Nanobody design against a Bacillota large polyvalent protein associated domain

Target sequence: MKSTIVQSNSFEANRFKTISDFKDCMRWHGEVEFEWNGKNYSITHPDKISISEANKQETEKLCSTADEALEYKVGDDRLRDVITQVTVWSRTI

Starting nanobody sequence: DVQLQESGGGLVQAGGSLRLSCAASGSPLSDYNTGWWRQAPGKEREFVARISTFGRTELADSVKGRFTISIDSAENTLALQMNRLKPEDTAVYYCFAFRGVEYWGQGTQVTVSS

In silico complex, binder last:
Amino acid sequence: MKSTIVQSNSFEANRFKTISDFKDCMRWHGEVEFEWNGKNYSITHPDKISISEANKQETEKLCSTADEALEYKVGDDRLRDVITQVTVWSRTI
Amino acid sequence: DVQLQESGGGLVQAGGSLRLSCAASGSPLSDYNTGWWRQAPGKEREFVARISTFGRTELADSVKGRFTISIDSAENTLALQMNRLKPEDTAVYYCFAFRGVEYWGQGTQVTVSS
Repeated sequence: MKSTIVQSNSFEANRFKTISDFKDCMRWHGEVEFEWNGKNYSITHPDKISISEANKQETEKLCSTADEALEYKVGDDRLRDVITQVTVWSRTI
Repeated sequence: DVQLQESGGGLVQAGGSLRLSCAASGSPLSDYNTGWWRQAPGKEREFVARISTFGRTELADSVKGRFTISIDSAENTLALQMNRLKPEDTAVYYCFAFRGVEYWGQGTQVTVSS
């Protein structure tokens, strides 16, 4: 009999565990809302990957690839260096 | 777009309870990441509790075991049940919603007396 694992209903379940997980999300046009160091960010796919800090349209960057998106600066950090540690509010894929 | 209005704040003795409510209009709260933040005089606004659009929850360490966050989809309200209140819980409490854009309520004062 397989024991039932009690899953935490925490934000940990949304976390990108690897950069590859993030790239897969982007490949399938996943939308992501995440927080890093007290600031919120959104990733959408109007045509290209759009990433921006919440409420700051001037911070929007349109990226053709996930690798370009991973160079986006979240505060003083590159997204690539912190993507597996950010708090993911939600992601569609 | 969503509009947020908090209620339920007030004065309460230490050890007491309050239930804050945040009524939302314009859109269903279930479409938003939501939460509660608070700001005491002279301090930065700080995280209290949140619920993601898929129902995942998080509470700040300082309130775990004392506060509970929930959404009532039928009434389109976000609630914060606050038990065993302490004077350090005194703050203005803000309802928050986030989906691309951040939306904030006007805040409700909670004062916990010794």

The target is a large polyvalent protein associated domain-containing protein from Bacillota, possibly just one domain of it. The site spans strand residues (Glu33, Glu35, Asn40 to Ser42, Thr87, Trp89, Ser90), helical residues (Phe11, Ala13, Asn14) and loops (Ser8 to Ser10, Ala54, Asn55). The nanobody's CDR2 lies mainly against the stretch from Asn9 to Asn14, while CDR3 reaches Glu33, Asn40 and the Ala54 loop. Residues from all three CDRs and the framework gather around the target's Trp89.

All structures and binding effects here are predictions from computer-generated interfaces, not measurements. Numbering runs sequentially along each chain and follows no antibody scheme. Each step makes one replacement in the template, the best design up to that point, and is compared with it.

Step 1. Glycine goes in place of the binder's Glu102, in CDR3. The glutamate hydrogen-bonds to the target's Asn40, rests against Ala54 and Asn55, and makes a backbone hydrogen bond to Asn55. As modelled, the replacement is a large loss for binding, and the template stays. The variant has no reliable placement on the target. Glycine removes the side chain that reaches Asn40 and probably also loosens the backbone that meets Asn55.

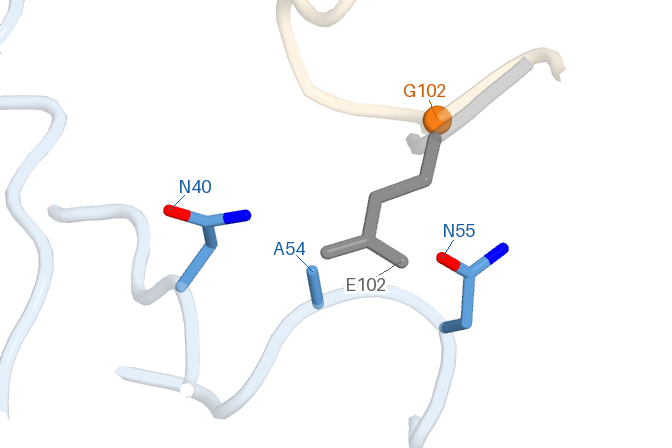
Glycine in place of Glu102 near the target's Asn40, Ala54 and Asn55, with the old side chain gray, the new residue orange and target residues blue. Dashes in these pictures mark polar contacts in a single prediction; some don't hold up in repeat predictions, and the text doesn't count them.

Step 2. Arginine goes in place of the binder's Phe96, a CDR3 residue whose ring lies against the target's Trp89. Under this replacement, predicted binding is far worse, so Phe96 is kept. No convincing complex emerges. Arginine can stack on tryptophan, but here its charge and flexibility probably make it a poor substitute for a rigid, nonpolar ring.

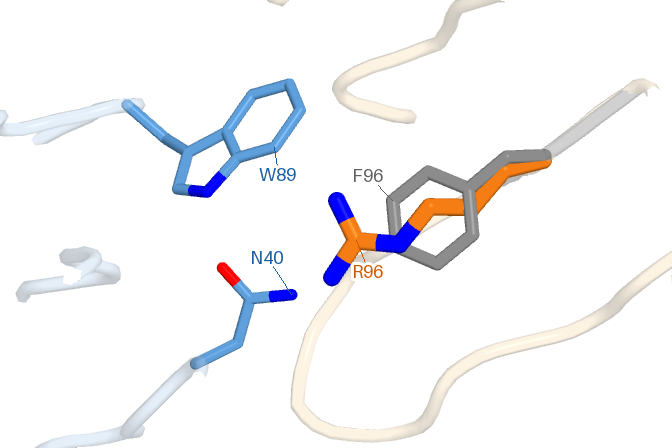
Arginine in place of Phe96, with the target's Asn40 and Trp89.

Step 3. Glutamate goes in place of the binder's Phe54, in CDR2, which leans on the target's Ser90. Here the replacement raises predicted binding, and the variant becomes the template. Glu54 still touches Ser90 and adds hydrogen bonds to the target's Asn14 and the backbone of Arg91. Nearby, the binder's Arg56 gives up its contact with Ala13 and its bond to Asn14, and Thr57 loses its backbone bond to Asn9. These polar surroundings seem to suit a polar side chain better than a large hydrophobic ring.

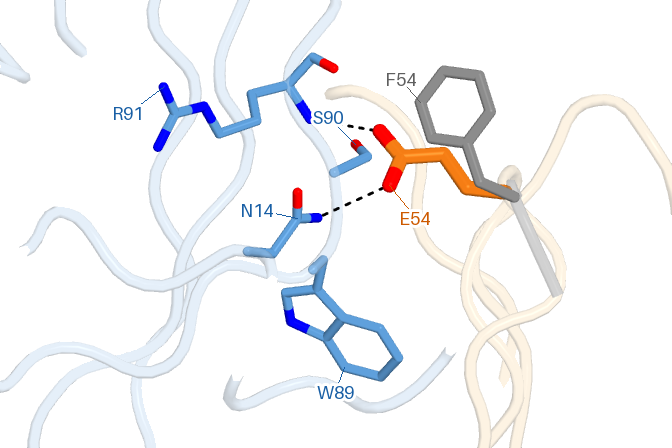
Glutamate in place of Phe54, with the target's Asn14, Trp89, Ser90 and Arg91.

Step 4. Proline goes in place of the binder's Phe96, the ring that meets the target's Trp89. With proline, this binder is predicted to grip the target far worse, and the template is unchanged. Pro96 makes no consistent contact with the target. The binder's Arg50 picks up Thr87, but Glu54 lets go of Ser90 and Arg91, and Glu102 no longer rests against Asn55. Proline probably cannot reach Trp89, and its constrained backbone may also distort the base of CDR3.

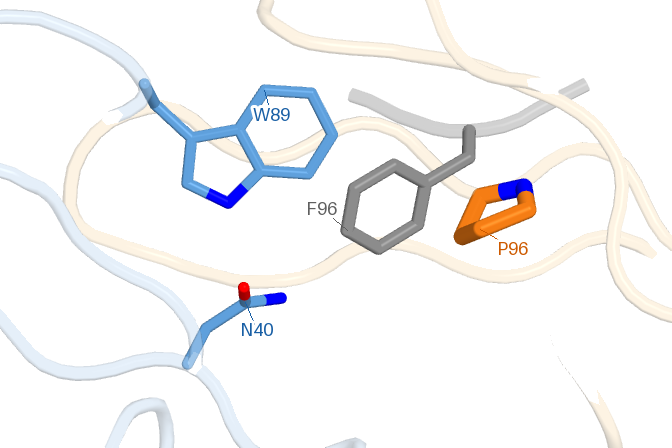
Proline in place of Phe96, with the target's Asn40 and Trp89.

Step 5. Serine goes in place of the binder's Glu54, which touches the target's Ser90 and hydrogen-bonds to Asn14 and the Arg91 backbone. By the prediction, this is a non-event for binding, and Glu54 stays. Ser54 only grazes the target's Asn9, while the binder's Thr57 regains its backbone bond to that residue. The restored bond may offset those lost. Alternatively, the gain in step 3 may owe more to removing phenylalanine than to glutamate's particular contacts.

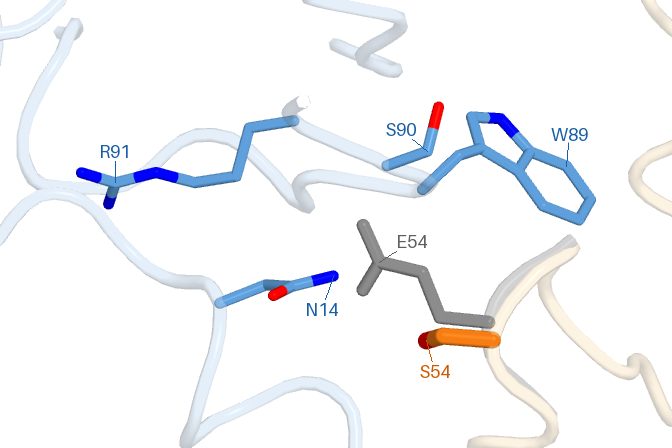
Serine in place of Glu54, with the target's Asn14, Trp89, Ser90 and Arg91.

Step 6. Tyrosine goes in place of the binder's Glu58, in CDR2, whose side chain lies against the target's Phe11. Under tyrosine, computed binding is much worse, and the replacement is dropped. The binder finds no well-defined position on the target. An aromatic partner for Phe11 looks reasonable, so the contacts do not explain the loss. The ring may be too bulky, or the glutamate's charge may matter.

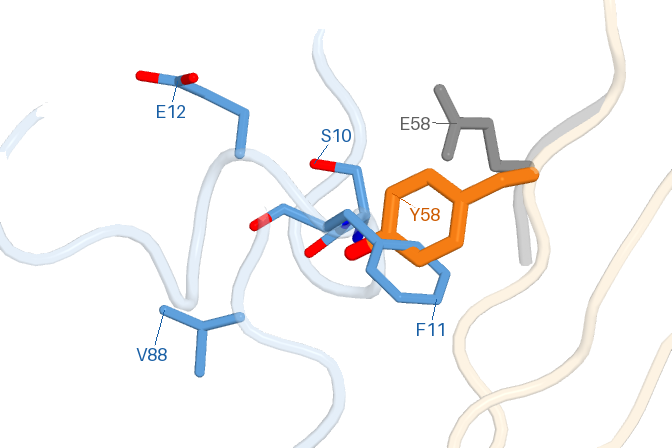
Tyrosine in place of Glu58, with the target's Ser10, Phe11, Glu12 and Val88.

Step 7. Glutamine goes in place of the binder's Glu102, which hydrogen-bonds to the target's Asn40, touches Ala54 and Asn55, and bonds to Asn55 through the backbone. Here glutamine raises predicted binding, and this design is the new template. Gln102 keeps both hydrogen bonds and the Ala54 contact, losing only the packing against Asn55. No new contact accounts for the gain. A neutral amide of the same length may simply cost less to bury than a carboxylate, particularly at a site that already carries acidic residues.

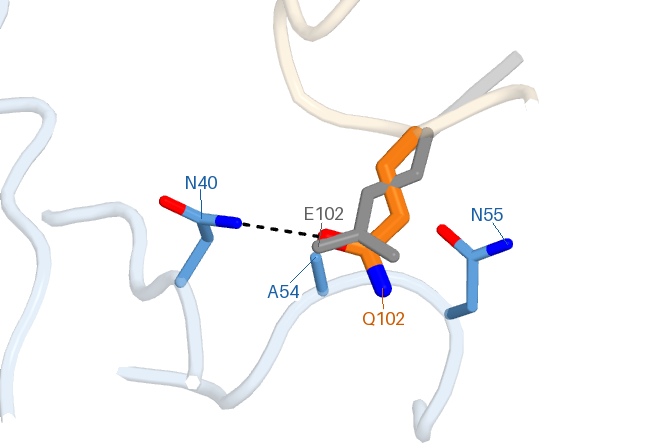
Glutamine in place of Glu102, with the target's Asn40, Ala54 and Asn55.

Step 8. Glycine goes in place of the binder's Phe96, which sits against the target's Trp89. With glycine, the binder's modelled grip is far weaker, so the template holds. Gly96 has no lasting contact with the target. The binder's Glu54 also loses Ser90 and Arg91, and Gln102 loses Ala54. Arginine, proline and glycine differ greatly yet all fare badly here, which suggests that the common cause is the missing ring beside Trp89.

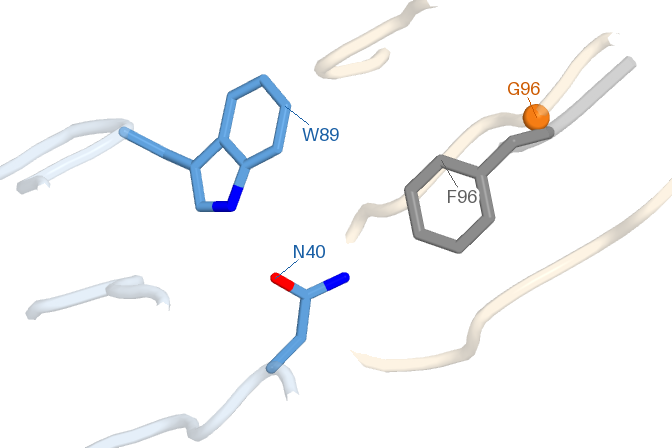
Glycine in place of Phe96, with the target's Asn40 and Trp89.

Step 9. Isoleucine goes in place of the binder's Arg50, in CDR2. The arginine lies against the target's Phe11 and Trp89 and forms a salt bridge with Glu35. In the model, this is a large loss for binding, and Arg50 is retained. No dependable binding arrangement is found. Isoleucine is nonpolar enough for the two rings, but it is shorter and offers no charge, probably leaving Glu35 without a partner.

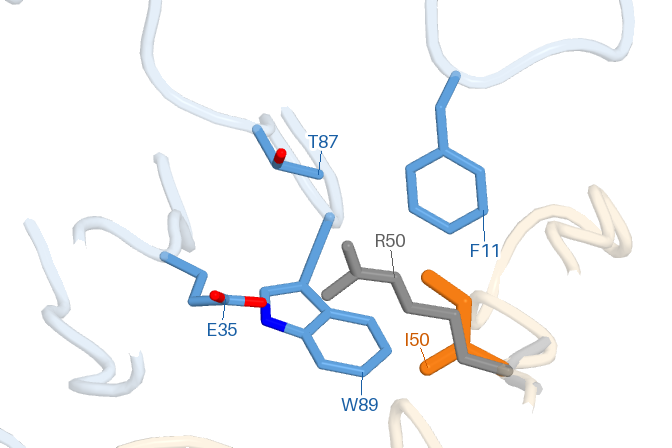
Isoleucine in place of Arg50, with the target's Phe11, Glu35, Thr87 and Trp89.

Step 10. Aspartate goes in place of the binder's Glu54, which contacts the target's Asn14, Ser90 and Arg91 backbone. Under aspartate, predicted binding is essentially unaffected, and the template keeps glutamate. The shorter Asp54 holds only the hydrogen bond to Asn14, and the binder's Thr57 again bonds to the backbone of Asn9. As with serine, the contacts with Ser90 and Arg91 appear dispensable or easily offset.

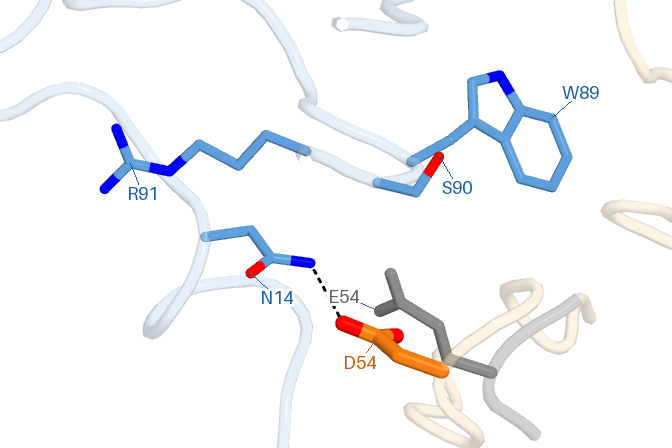
Aspartate in place of Glu54, with the target's Asn14, Trp89, Ser90 and Arg91.

Step 11. Serine goes in place of the binder's Gly55, a CDR2 residue that makes a backbone hydrogen bond to the target's Asn9. Here the replacement keeps computed binding about steady, and it is not carried forward. Ser55 makes the same bond and adds nothing else. Because the contact uses the main chain, a small side chain can apparently be added without disturbing it.

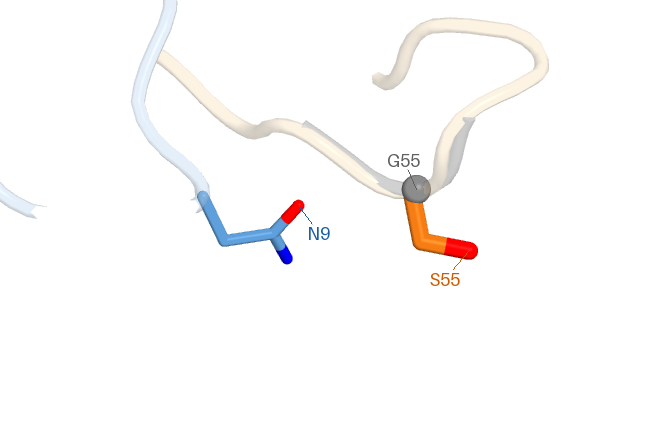
Serine in place of Gly55, with the target's Asn9.

Step 12. Leucine goes in place of the binder's Glu58, the neighbour of the target's Phe11. With leucine, this binder is expected to grip the target far worse, and Glu58 remains. The modelling yields no trustworthy complex. Leucine is close to glutamate in size, so bulk alone is an unlikely explanation for the losses at this position. Leucine and tyrosine both lack the carboxylate, which may be the more important change.

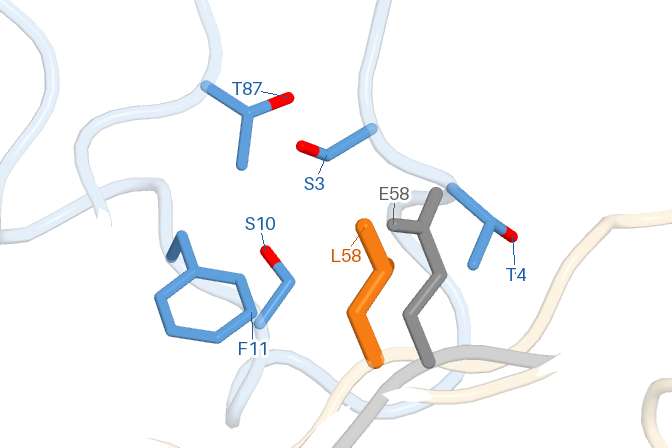
Leucine in place of Glu58, with target residues including Ser10, Phe11 and Thr87.

Step 13. Arginine goes in place of the binder's Phe98, in CDR3, whose ring touches the target's Glu33, Asn40, Ala54 and Trp89. The prediction makes this a large loss for binding, and the template stands. The variant's position on the target is unresolved. Although Glu33 is a possible charge partner, the binder's Arg99 already pairs with it. A flexible, charged chain probably cannot fill the space among these residues as the flat ring does.

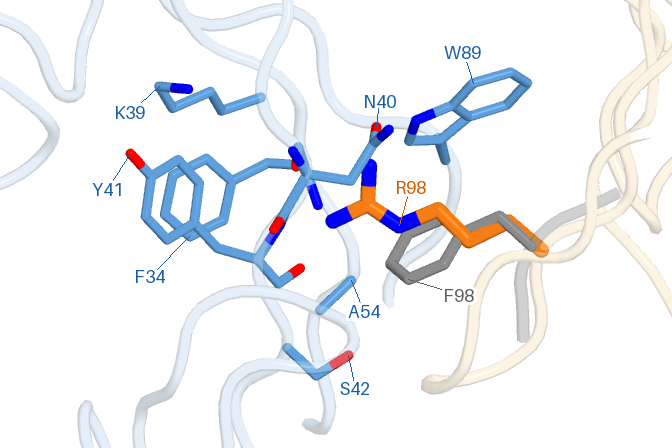
Arginine in place of Phe98, with target residues including Asn40, Tyr41, Ser42, Ala54 and Trp89.

Step 14. Arginine goes in place of the binder's Ser52, in CDR2, which in the current template touches the target's Phe11 and Trp89. Under this replacement, modelled binding is far worse, so serine stays. The binder does not settle into a credible position. A serine that touches both rings likely has little room around it, and arginine would crowd that space while adding a positive charge near the binder's Arg50.

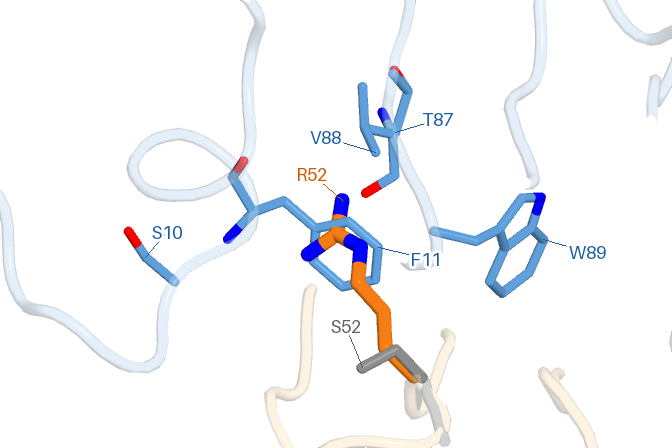
Arginine in place of Ser52, with the target's Ser10, Phe11, Thr87, Val88 and Trp89.

Step 15. Histidine goes in place of the binder's Asn33, in CDR1, which hydrogen-bonds to the target's Glu33 and rests on Trp89. Here histidine raises predicted binding, and the variant takes over as the template. His33 keeps both contacts and adds a hydrogen bond to the target's Ser90. Its ring has two nitrogens for hydrogen bonding and a flat face that could suit Trp89, which plausibly explains the gain. The binder's Glu54 loses its contacts with Asn14, Ser90 and Arg91, another sign that they are not essential.

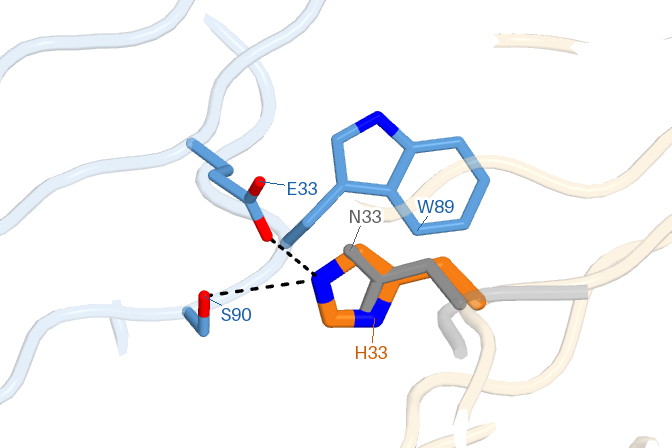
Histidine in place of the binder's Asn33, with the target's Glu33, Trp89 and Ser90.

Step 16. Threonine goes in place of the binder's Arg56, in CDR2. The arginine now hydrogen-bonds to the backbone of the target's Ser8 and Ser10 and lies along Asn9, Ser10, Phe11 and Asn14. With threonine, the binder's predicted grip is much weaker, and Arg56 is kept. Thr56 touches only Ser10 and Phe11, and the binder's Gly55 loses its backbone bond to Asn9. Threonine seems too short to replace arginine's hydrogen bonds, which may help hold this part of CDR2 against the target.

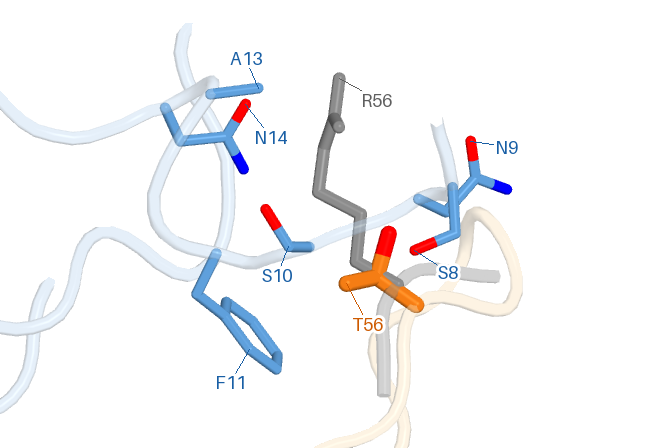
Threonine in place of Arg56, with the target's Ser8, Asn9, Ser10, Phe11, Ala13 and Asn14.

Step 17. Tryptophan goes in place of the binder's Arg50, which now touches the target's Phe11, Thr87 and Trp89 and pairs with Glu35. As computed, the replacement is a large loss for binding, and the template is unchanged. No clear bound arrangement results. Both a smaller and a bulkier hydrophobic residue fare badly here, pointing to the lost salt bridge as a likely cause, although poor fit could also contribute.

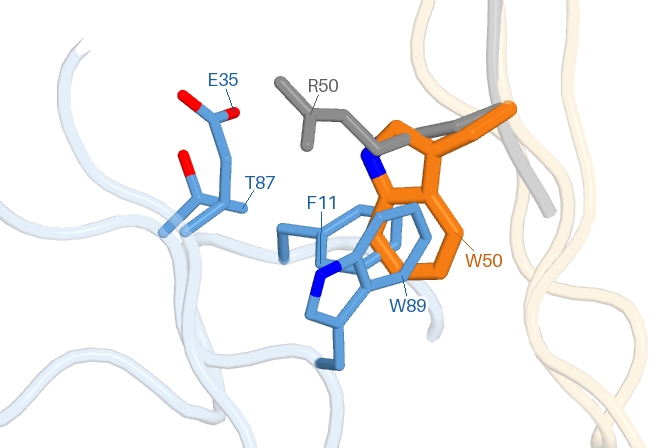
Tryptophan in place of Arg50, with the target's Phe11, Glu35, Thr87 and Trp89.

Step 18. Isoleucine goes in place of the binder's Glu58, which still touches only the target's Phe11. Under isoleucine, predicted binding is far worse, and glutamate stays. Once more the complex cannot be placed with confidence. The single contact does not explain why tyrosine, leucine and isoleucine all do so poorly. One untested possibility is that the carboxylate steadies a nearby binder arginine, such as Arg50.

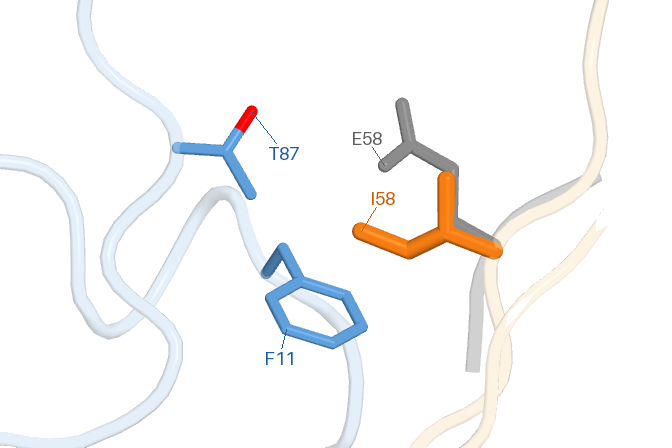
Isoleucine in place of Glu58, with the target's Phe11 and Thr87.

The best design overall comes from step 15 and carries histidine in place of Asn33, glutamate in place of Phe54 and glutamine in place of Glu102. It is predicted to bind far better than the starting nanobody, and its interface is modelled with confidence.

Final nanobody sequence: DVQLQESGGGLVQAGGSLRLSCAASGSPLSDYHTGWWRQAPGKEREFVARISTEGRTELADSVKGRFTISIDSAENTLALQMNRLKPEDTAVYYCFAFRGVQYWGQGTQVTVSS

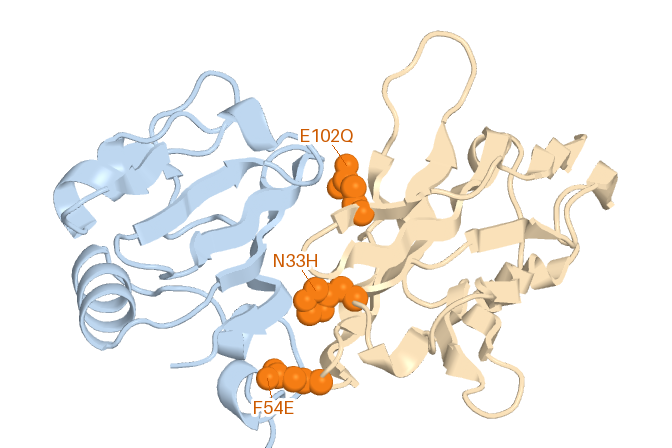
The whole final complex, with the target pale blue, the binder pale orange and the side chains that differ from the start as orange spheres.

Against this target, the predictions favor a close fit around its two exposed rings, Trp89 and Phe11. On the binder, that means keeping phenylalanine at 96 and 98, a small residue at 52, and arginine at 50, which touches both rings and pairs with the target's Glu35. Histidine is favored over asparagine at binder position 33, where it links the target's Glu33, Trp89 and Ser90. The binder's Trp37 also meets Trp89, and Arg99 and Gly100 bond to the target's Glu33, but these positions are untested.

Toward the edges, the predictions favor arginine at binder position 56 to reach the target's Ser8 to Ser10 backbone, glutamate at 58 beside Phe11, and neutral glutamine at 102 beside Asn40. Position 54 prefers a polar residue to phenylalanine, with glutamate, aspartate and serine about equal, and 55 accepts glycine or serine. The changes to avoid, as modelled, are hydrophobic residues at 50 or 58, arginine at 52, removal of the rings at 96 or 98, and cutting back the side chains at 56 or 102.